Mutating an antibody Fv against a Sedimenticola glutaredoxin

The starting design is an antibody Fv, a paired heavy-chain and light-chain variable domain, and it has no well-defined position on its target, a glutaredoxin from Sedimenticola. The structures and the verdicts on binding all come from a computer's assessment of the interface, and none is measured.

The target: MQIELFSSPGCGRCGETAALLEELVLDLDRADIHWRLVDVIEELDYAVALGVLATPAIAIGGRLVHTGAPGRRRLRELIEEAGDG

The starting design: VH: QVQLKESGPGLVAPSQSLSITCTVSGFPLTSYEVHWVRQPPGKGLEWLGVIIRVGWPLYNSALMSRLSINRDNSKSQVFLKLNSLQTDDTAIYYCARTGDENRRYIKYWGQGTLVTVSA VL: DIQMTQSPASLSASVGETVTITCRASENIDDSLAWYQHKQGKSPQLLVYNADDLAEGVPSRFSGSGSGTQFSLKINSLQPEDFGSYYCQHASPTSYTFGGGTKLEIK

Predicted structure:
């Protein structure tokens, strides 16, 4: 499972979202879960292809699943909903 | 052998900026959070901020307008900058890393460096 | 922001005594609390994490307890090396707050 957090320079809530995602992935402790931070300026074509319109945004398995900064509970739900998809 | 060592200016004048370098060894900066904590003389510990594994800084809200944290992963260095210094910024400054089994709690500390803000 | 209120601010005790230090959070923090020991001239040392888990190498005379908003650090049978300052800390990905500290002095 590949989780991608889309960010941009000046994103006010991207740091908070990144910190929550780091903790959650560590707490889940699953070897099959990986995540990366995506700079939308450096990967613009990819971000456009997924329909990223604002940052932060989260894609799982190459599909956009959330726009905005989710809370910890919502973020966990997104990951669990994607686990068998 | 996780090690952290702070290097700072010692004495700085008010209204100027403080720069401290934390040099780490025994771990890659991309795998662990590094925190900054200070202790003013005769006072308690104050958390300043953290740079998380992906390189995003988070700050104590009371200081965030004056504070920046950056890193250079290839040099194994983390940098603290505090602008618009006042005398109450006099403190021992620590950099610190979280533990291995629970990466949320600070476990490894540098020796600390005293910074005095005085005219 | 979450505030941590630590008490007492200072405490005098003799070697061999048992002491308890308390920490109160301004809102529910579950078990997201650590305790640190800080001796003058040295770096802080982690004693307890997750409210009641003892850090590696810490003597078993230290124990933490509590959850939610009220937490305690207990030191049984004080030793000469236990005198110094103690801090609780709330630790979460978006908030890290120390208590005001407790200075433990030899009587």

Residues are numbered sequentially along each chain, not by an antibody numbering scheme. Each step mutates the working design, the best one so far, and is compared with it.

1. With heavy-chain Ile52Ala, does the binder become less sticky toward the target? Yes, it is predicted to be less sticky. The mutation trims a branched hydrophobic side chain in CDR-H2 to a methyl group. Neither version docks reliably, so no particular contact can be blamed, and Ile52 stays.

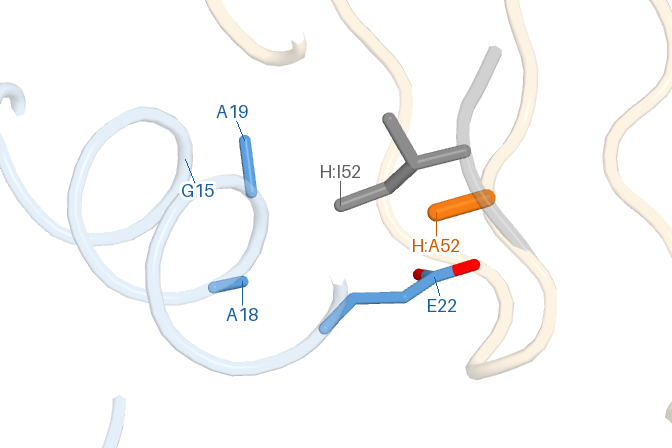
Heavy-chain Ile52Ala near target Gly15, Ala18, Ala19 and Glu22, with the old side chain gray, the new one orange and the target's residues blue. The close-ups each come from a single predicted structure, whose polar contacts are dashed; the description keeps to bonds found in a majority of the models.

2. Is heavy-chain Ile52Asp with heavy-chain Leu58Asn expected to be affinity-enhancing or affinity-reducing? It is expected to be reducing. Two hydrophobic CDR-H2 side chains become polar ones, which cost more to bury. The placement stays uncertain and their separate effects are unknown, so both are dropped without a structural explanation.

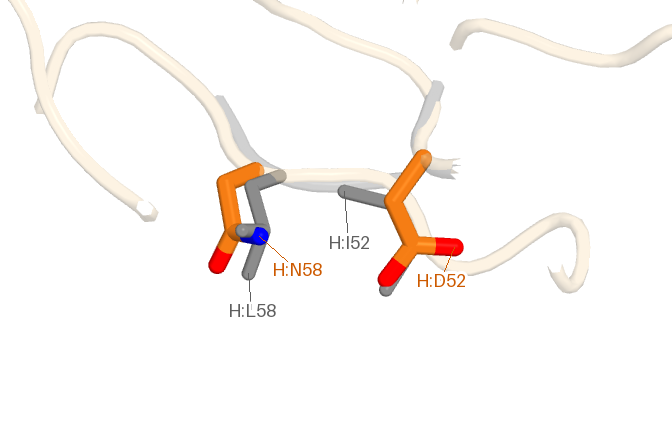
Heavy-chain Ile52Asp and Leu58Asn, with the old binder overlaid on the new pose and no target residue near enough to draw.

3. Is the pair heavy-chain Arg53Leu and Arg103Asp deleterious to binding in the model? Yes, it is predicted to be deleterious. CDR-H2 loses a positive charge, and CDR-H3 has one reversed. That might matter against an acidic surface, but there is no trustworthy complex to check, and both arginines remain.

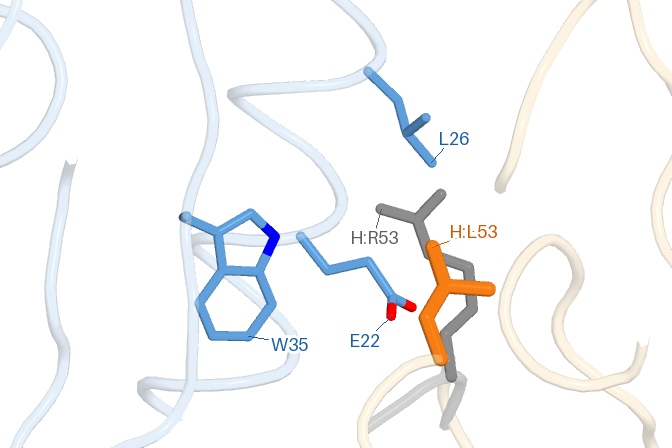
Heavy-chain Arg53Leu with target Glu22, Leu26 and Trp35.

4. Would the variant with heavy-chain Arg53Phe and light-chain Thr94His bind better or worse than the working design? Worse, according to the prediction. Rings enter CDR-H2 and CDR-L3 together, yet the Fv still finds no definite site. The loss cannot be assigned to either mutation, and neither is kept.

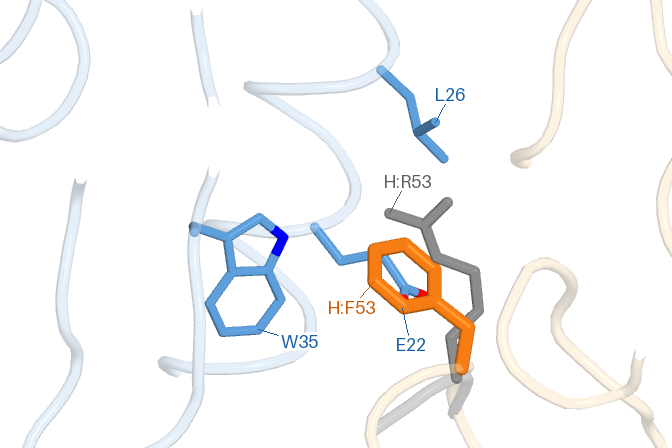
Heavy-chain Arg53Phe beside target Glu22, Leu26 and Trp35.

5. Does heavy-chain Arg104Glu make the binder less sticky? Yes, the computed binding is weaker. This lone charge reversal in CDR-H3 suggests that arginine suits the position better than an acid, although the unresolved docking reveals no partner for it. The starting design remains the working design.

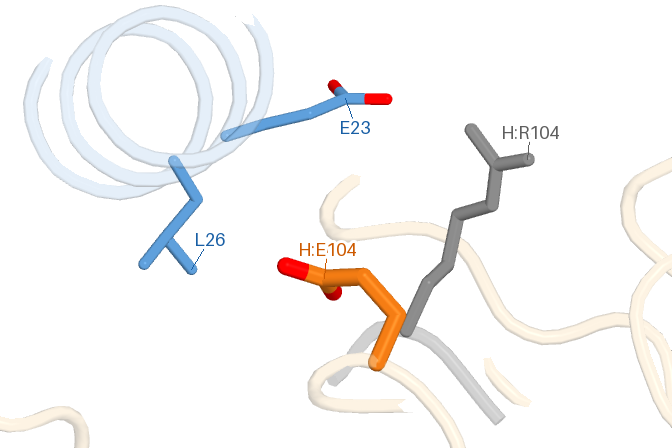
Heavy-chain Arg104Glu with target Glu23 and Leu26.

6. Should heavy-chain Ile52Phe enhance or reduce affinity? It is expected to reduce it. With no dependable contacts to inspect, the cause is open. Since alanine also loses at this CDR-H2 position, isoleucine's intermediate size or branched shape may matter, and it is retained.

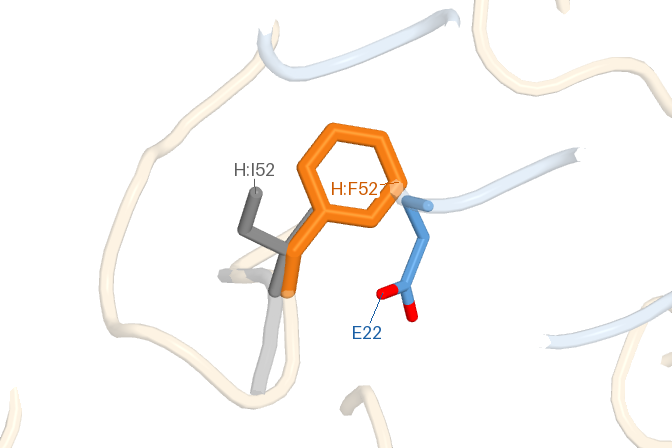
Heavy-chain Ile52Phe near target Glu22, with the old binder overlaid on the new pose.

7. Is heavy-chain Ile52Asn with light-chain Pro93Arg deleterious to binding? Yes, in the prediction it is. CDR-H2 gains a polar amide, while CDR-L3 trades a rigid proline for a flexible, charged residue. The binding site remains unsettled, so contacts cannot say which change hurts, and both are discarded.

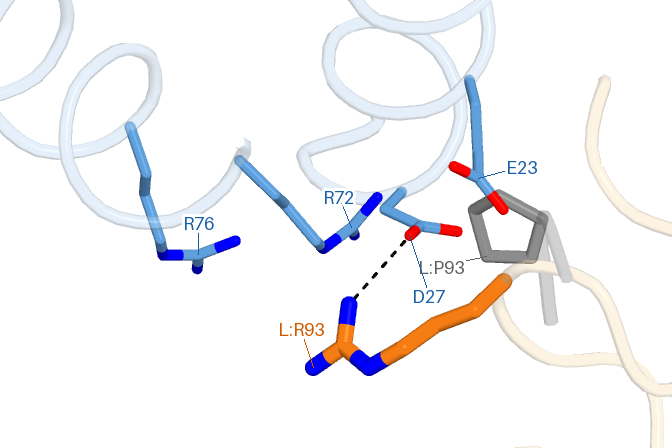
Light-chain Pro93Arg near target Glu23, Asp27, Arg72 and Arg76, with the old binder overlaid on the new pose.

8. Would the heavy-chain Leu58Phe variant bind better or worse than the working design? It is predicted to bind better. The Fv now takes a definite position, with Phe58 of CDR-H2 lying against target Gly15 and Ala19. These small helical residues leave an exposed patch that a flat aromatic ring can plausibly cover better than leucine does. Phe58 joins the working design.

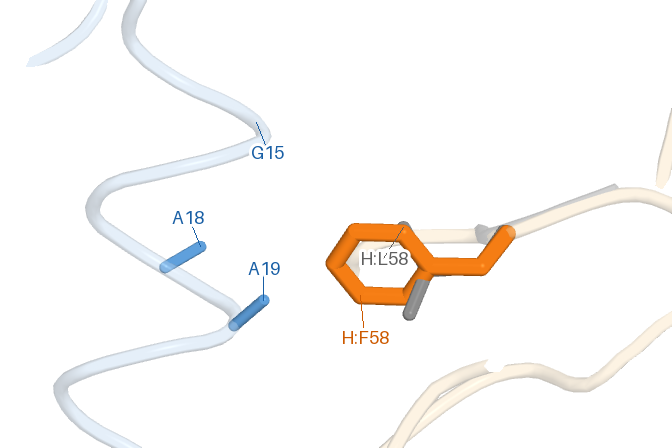
Heavy-chain Leu58Phe with target Gly15, Ala18 and Ala19, the old binder overlaid on the new pose.

9. With heavy-chain Arg53His, does the binder become less sticky? No, it is predicted to become stickier. Arg53 in CDR-H2 forms a salt bridge with target Glu22 and leans on target Leu26. His53 instead hydrogen-bonds to Glu22 and to the backbone of target Trp35, and also rests against that tryptophan. Light-chain Pro93 picks up Leu26, while heavy-chain Phe58 slips off target Gly15. A compact polar ring linking the target's helix and strand seems worth more than the salt bridge, and His53 is kept.

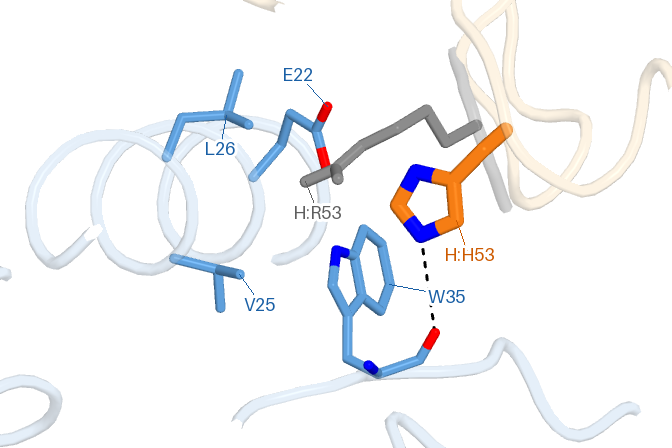
Heavy-chain Arg53His among target Glu22, Val25, Leu26 and Trp35.

10. Is heavy-chain Trp56Glu expected to raise or lower affinity? It is expected to lower it sharply. Trp56 in CDR-H2 spans target Cys14, Gly15 and Ala18 on the helix and Leu37 on the strand. With glutamate, the Fv can no longer be placed reliably. A smaller, charged side chain probably cannot cover this largely nonpolar patch, so the tryptophan stays.

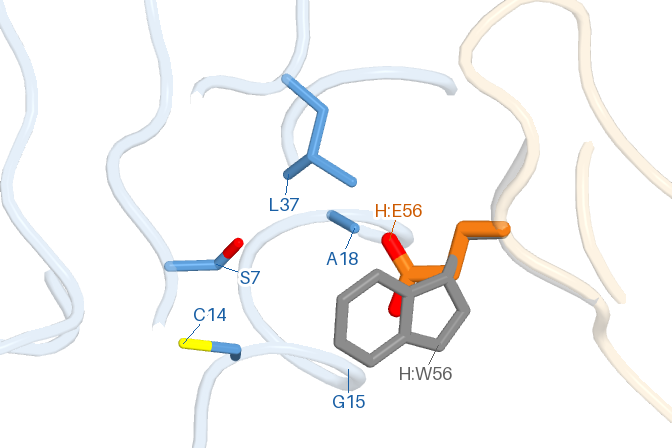
Heavy-chain Trp56Glu with target Ser7, Cys14, Gly15, Ala18 and Leu37, the variant overlaid on the earlier pose.

11. Is heavy-chain Glu33Asn with light-chain Asp31Asn deleterious to binding? No, it is predicted to be strongly advantageous. Glu33 in CDR-H1 sits close to target Glu22, putting two negative charges together, whereas Asn33 hydrogen-bonds to it. Light-chain position 31, in CDR-L1, has no lasting contact with the target in either form. Replacing repulsion with a hydrogen bond is the likeliest explanation, though neither mutation is tested alone. Both are carried forward.

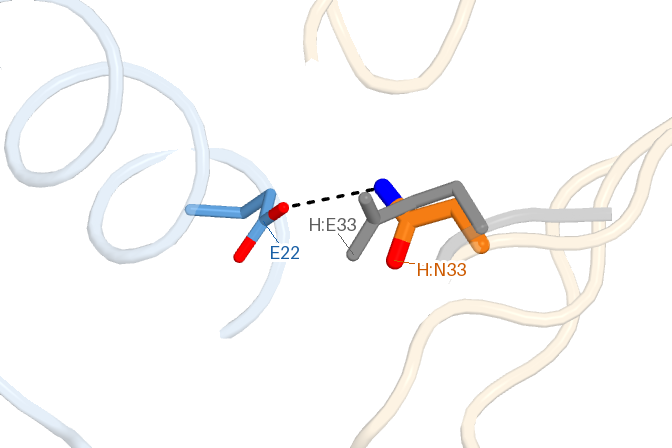
Heavy-chain Glu33Asn facing target Glu22.

12. Would the heavy-chain Arg104Pro variant bind better or worse than the working design? The model has it binding worse. Arg104 in CDR-H3 makes a salt bridge with target Asp27, while proline holds no consistent contact. Heavy-chain Arg103 gains a salt bridge with target Asp29, but heavy-chain Glu101 comes near that same acid, and heavy-chain Asn33 loses its bond to target Glu22. Together with step 5, this suggests that position 104 needs its positive charge. Arg104 remains.

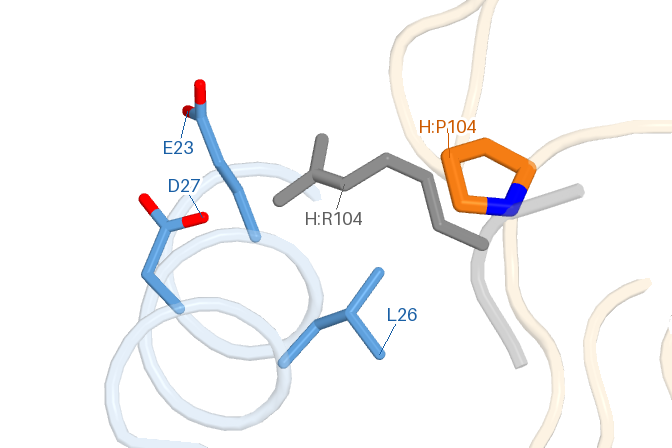
Heavy-chain Arg104Pro with target Glu23, Leu26 and Asp27.

13. With heavy-chain Asn33Asp and Val54Ile, is the binder less sticky? Yes, it is predicted to be far less sticky, and its docking becomes uncertain. Aspartate returns a negative charge to the position that hydrogen-bonds to target Glu22. Isoleucine adds bulk in CDR-H2, where Val54 fits against target Trp35, Arg36 and Leu37. Repulsion would agree with step 11, but crowding could contribute too. Neither mutation is kept.

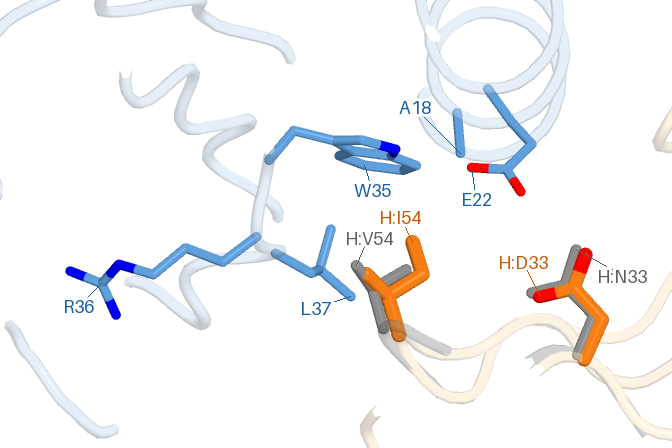
Heavy-chain Val54Ile and Asn33Asp with target Ala18, Glu22, Trp35, Arg36 and Leu37.

14. Is heavy-chain Thr98Val with light-chain Tyr96Pro expected to be affinity-enhancing or affinity-reducing? It is expected to be enhancing. These positions, in CDR-H3 and CDR-L3 respectively, do not consistently touch the target before or after. Heavy-chain Arg104, however, gains a salt bridge with target Glu23. An indirect effect on loop shape is plausible, though the contacts do not establish it or single out either mutation. Both enter the working design.

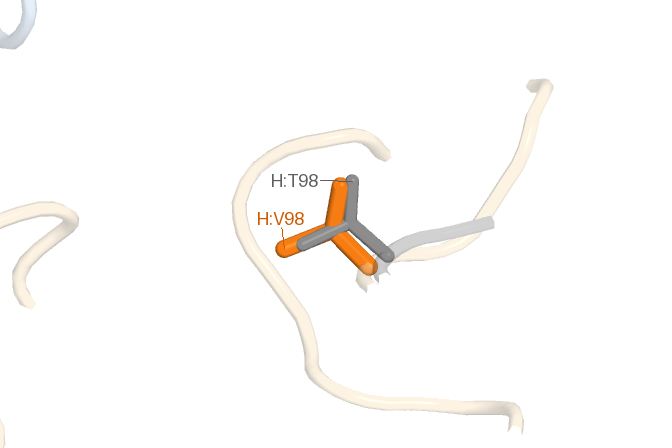
Heavy-chain Thr98Val, with no target residue near enough to draw.

15. Is heavy-chain Ile52Lys deleterious to binding? Yes, it is predicted to be severely deleterious. Ile52 nestles against target Glu22 and Trp35, and with lysine the Fv loses its defined position. A nearby glutamate does not guarantee a useful salt bridge. Given the earlier substitutions here, the site appears to need a hydrophobic side chain of a particular shape, and Ile52 stays.

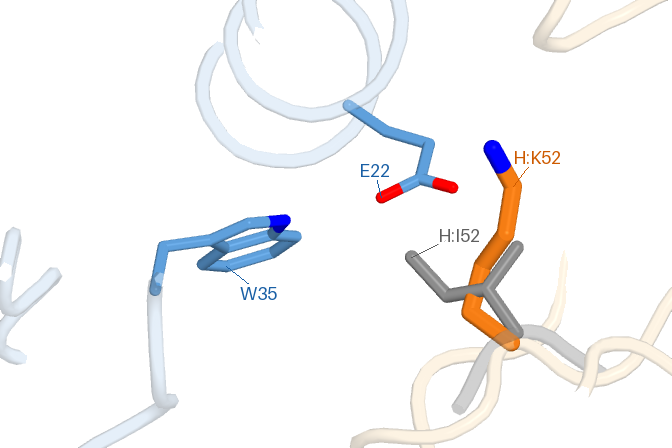
Heavy-chain Ile52Lys near target Glu22 and Trp35, the variant overlaid on the earlier pose.

16. Would the variant with heavy-chain Val54Leu and Phe58Gly bind better or worse than the working design? Much worse, by the prediction, and it has no reliable placement. Glycine removes the ring that now covers target Gly15, Ala18 and Ala19, while leucine enlarges the side chain lying along target Trp35, Arg36 and Leu37. Lost coverage, crowding or both could be responsible, and the pair is rejected.

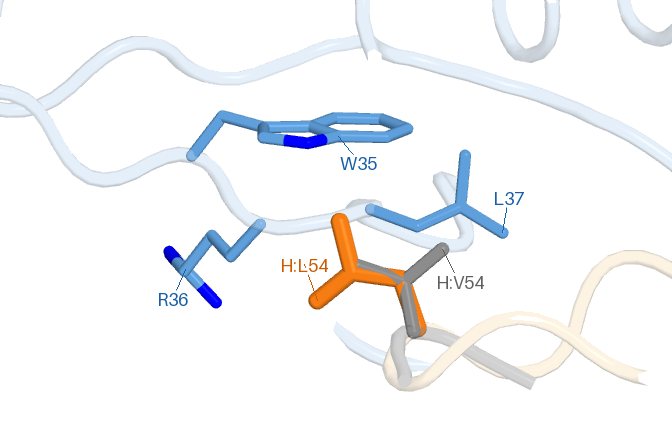
Heavy-chain Val54Leu against target Trp35, Arg36 and Leu37.

17. Do heavy-chain Phe58Val and Arg103Leu make the binder less sticky? Yes, it is modelled as less sticky. Val58 only grazes target Ala19, giving up the ring's broad contact. Leu103 in CDR-H3 settles against target Leu26, which arginine just brushes. Heavy-chain Trp56 gains target Ala18 and light-chain Thr94 gains target Glu22, but heavy-chain Arg104 loses its salt bridge with target Glu23. The new contacts apparently fail to repay the losses, and neither mutation is kept.

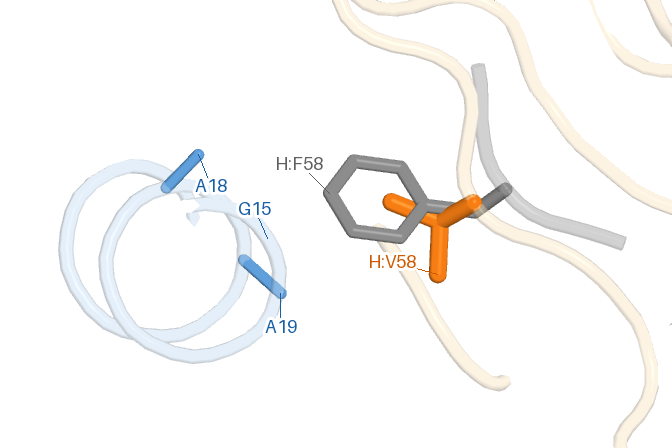
Heavy-chain Phe58Val with target Gly15, Ala18 and Ala19.

18. Should heavy-chain Ile52Tyr with Phe58Leu enhance or reduce affinity? The pair is expected to reduce it. Tyr52 keeps target Glu22 but exchanges Trp35 for Ala19, which Leu58 scarcely reaches. Heavy-chain Trp56 gains target Ala18, while heavy-chain Arg104 loses its bridge to target Glu23 and light-chain Pro93 leaves Glu22. Reversing step 8 probably contributes, and a ring at 52 does not seem to substitute for one at 58. Both mutations are dropped.

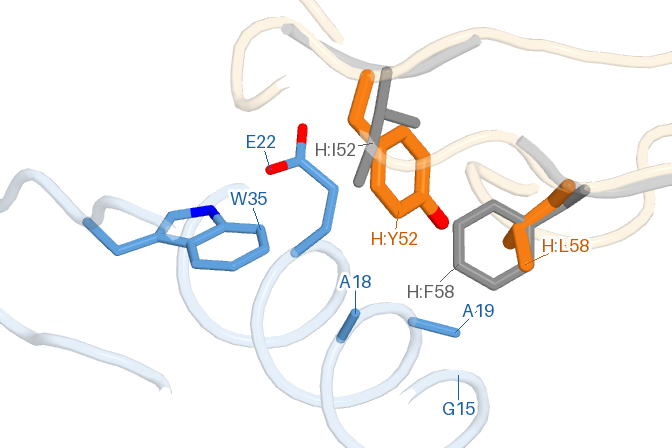
Heavy-chain Ile52Tyr and Phe58Leu with target Gly15, Ala18, Ala19, Glu22 and Trp35.

The best design overall is the one from step 14. It carries heavy-chain Glu33Asn, Arg53His, Leu58Phe and Thr98Val, with light-chain Asp31Asn and Tyr96Pro. It is predicted to bind far better than the starting design, through a confidently modelled interface.

The final design: VH: QVQLKESGPGLVAPSQSLSITCTVSGFPLTSYNVHWVRQPPGKGLEWLGVIIHVGWPFYNSALMSRLSINRDNSKSQVFLKLNSLQTDDTAIYYCARVGDENRRYIKYWGQGTLVTVSA VL: DIQMTQSPASLSASVGETVTITCRASENIDNSLAWYQHKQGKSPQLLVYNADDLAEGVPSRFSGSGSGTQFSLKINSLQPEDFGSYYCQHASPTSPTFGGGTKLEIK

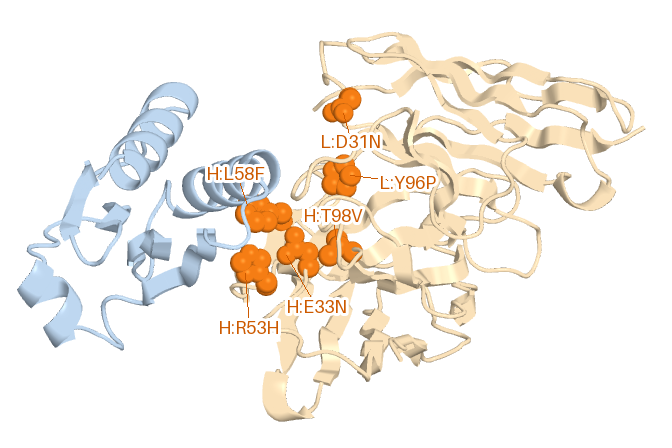
The whole final complex, with the target pale blue, the binder pale orange and the side chains that differ from the start as orange spheres.

The predictions favor a binder that covers the target's helical surface from Cys14 to Asp27 and the neighboring strand from Trp35 to Leu37. Heavy-chain CDR-H2 supplies much of the contact. It does best with large aromatics over the small helical residues: Trp56 on target Cys14 and Gly15, reaching across to Leu37, and Phe58 on target Gly15, Ala18 and Ala19. Compact, branched side chains suit the strand, with heavy-chain Ile52 against target Glu22 and Trp35, and heavy-chain Val54 along the strand itself.

Around target Glu22, the favored partners are the hydrogen-bonding heavy-chain Asn33 and His53, the latter also bonding to target Trp35. Positive charge is favored at heavy-chain Arg104, which pairs with target Glu23 and Asp27 and touches Leu26. Light-chain Pro93 rests on target Glu22, Glu23 and Leu26, and light-chain Thr94 on target Ala19.

The predictions argue against replacing heavy-chain Ile52, Trp56 or Arg104. They also disfavor an acid at heavy-chain 33, a larger side chain at 54 and a smaller one at 58, although most of that evidence comes from paired mutations. What this target appears to want is close-fitting hydrophobic cover, hydrogen bonds at its Glu22 and a positive charge at the acidic end of its helix.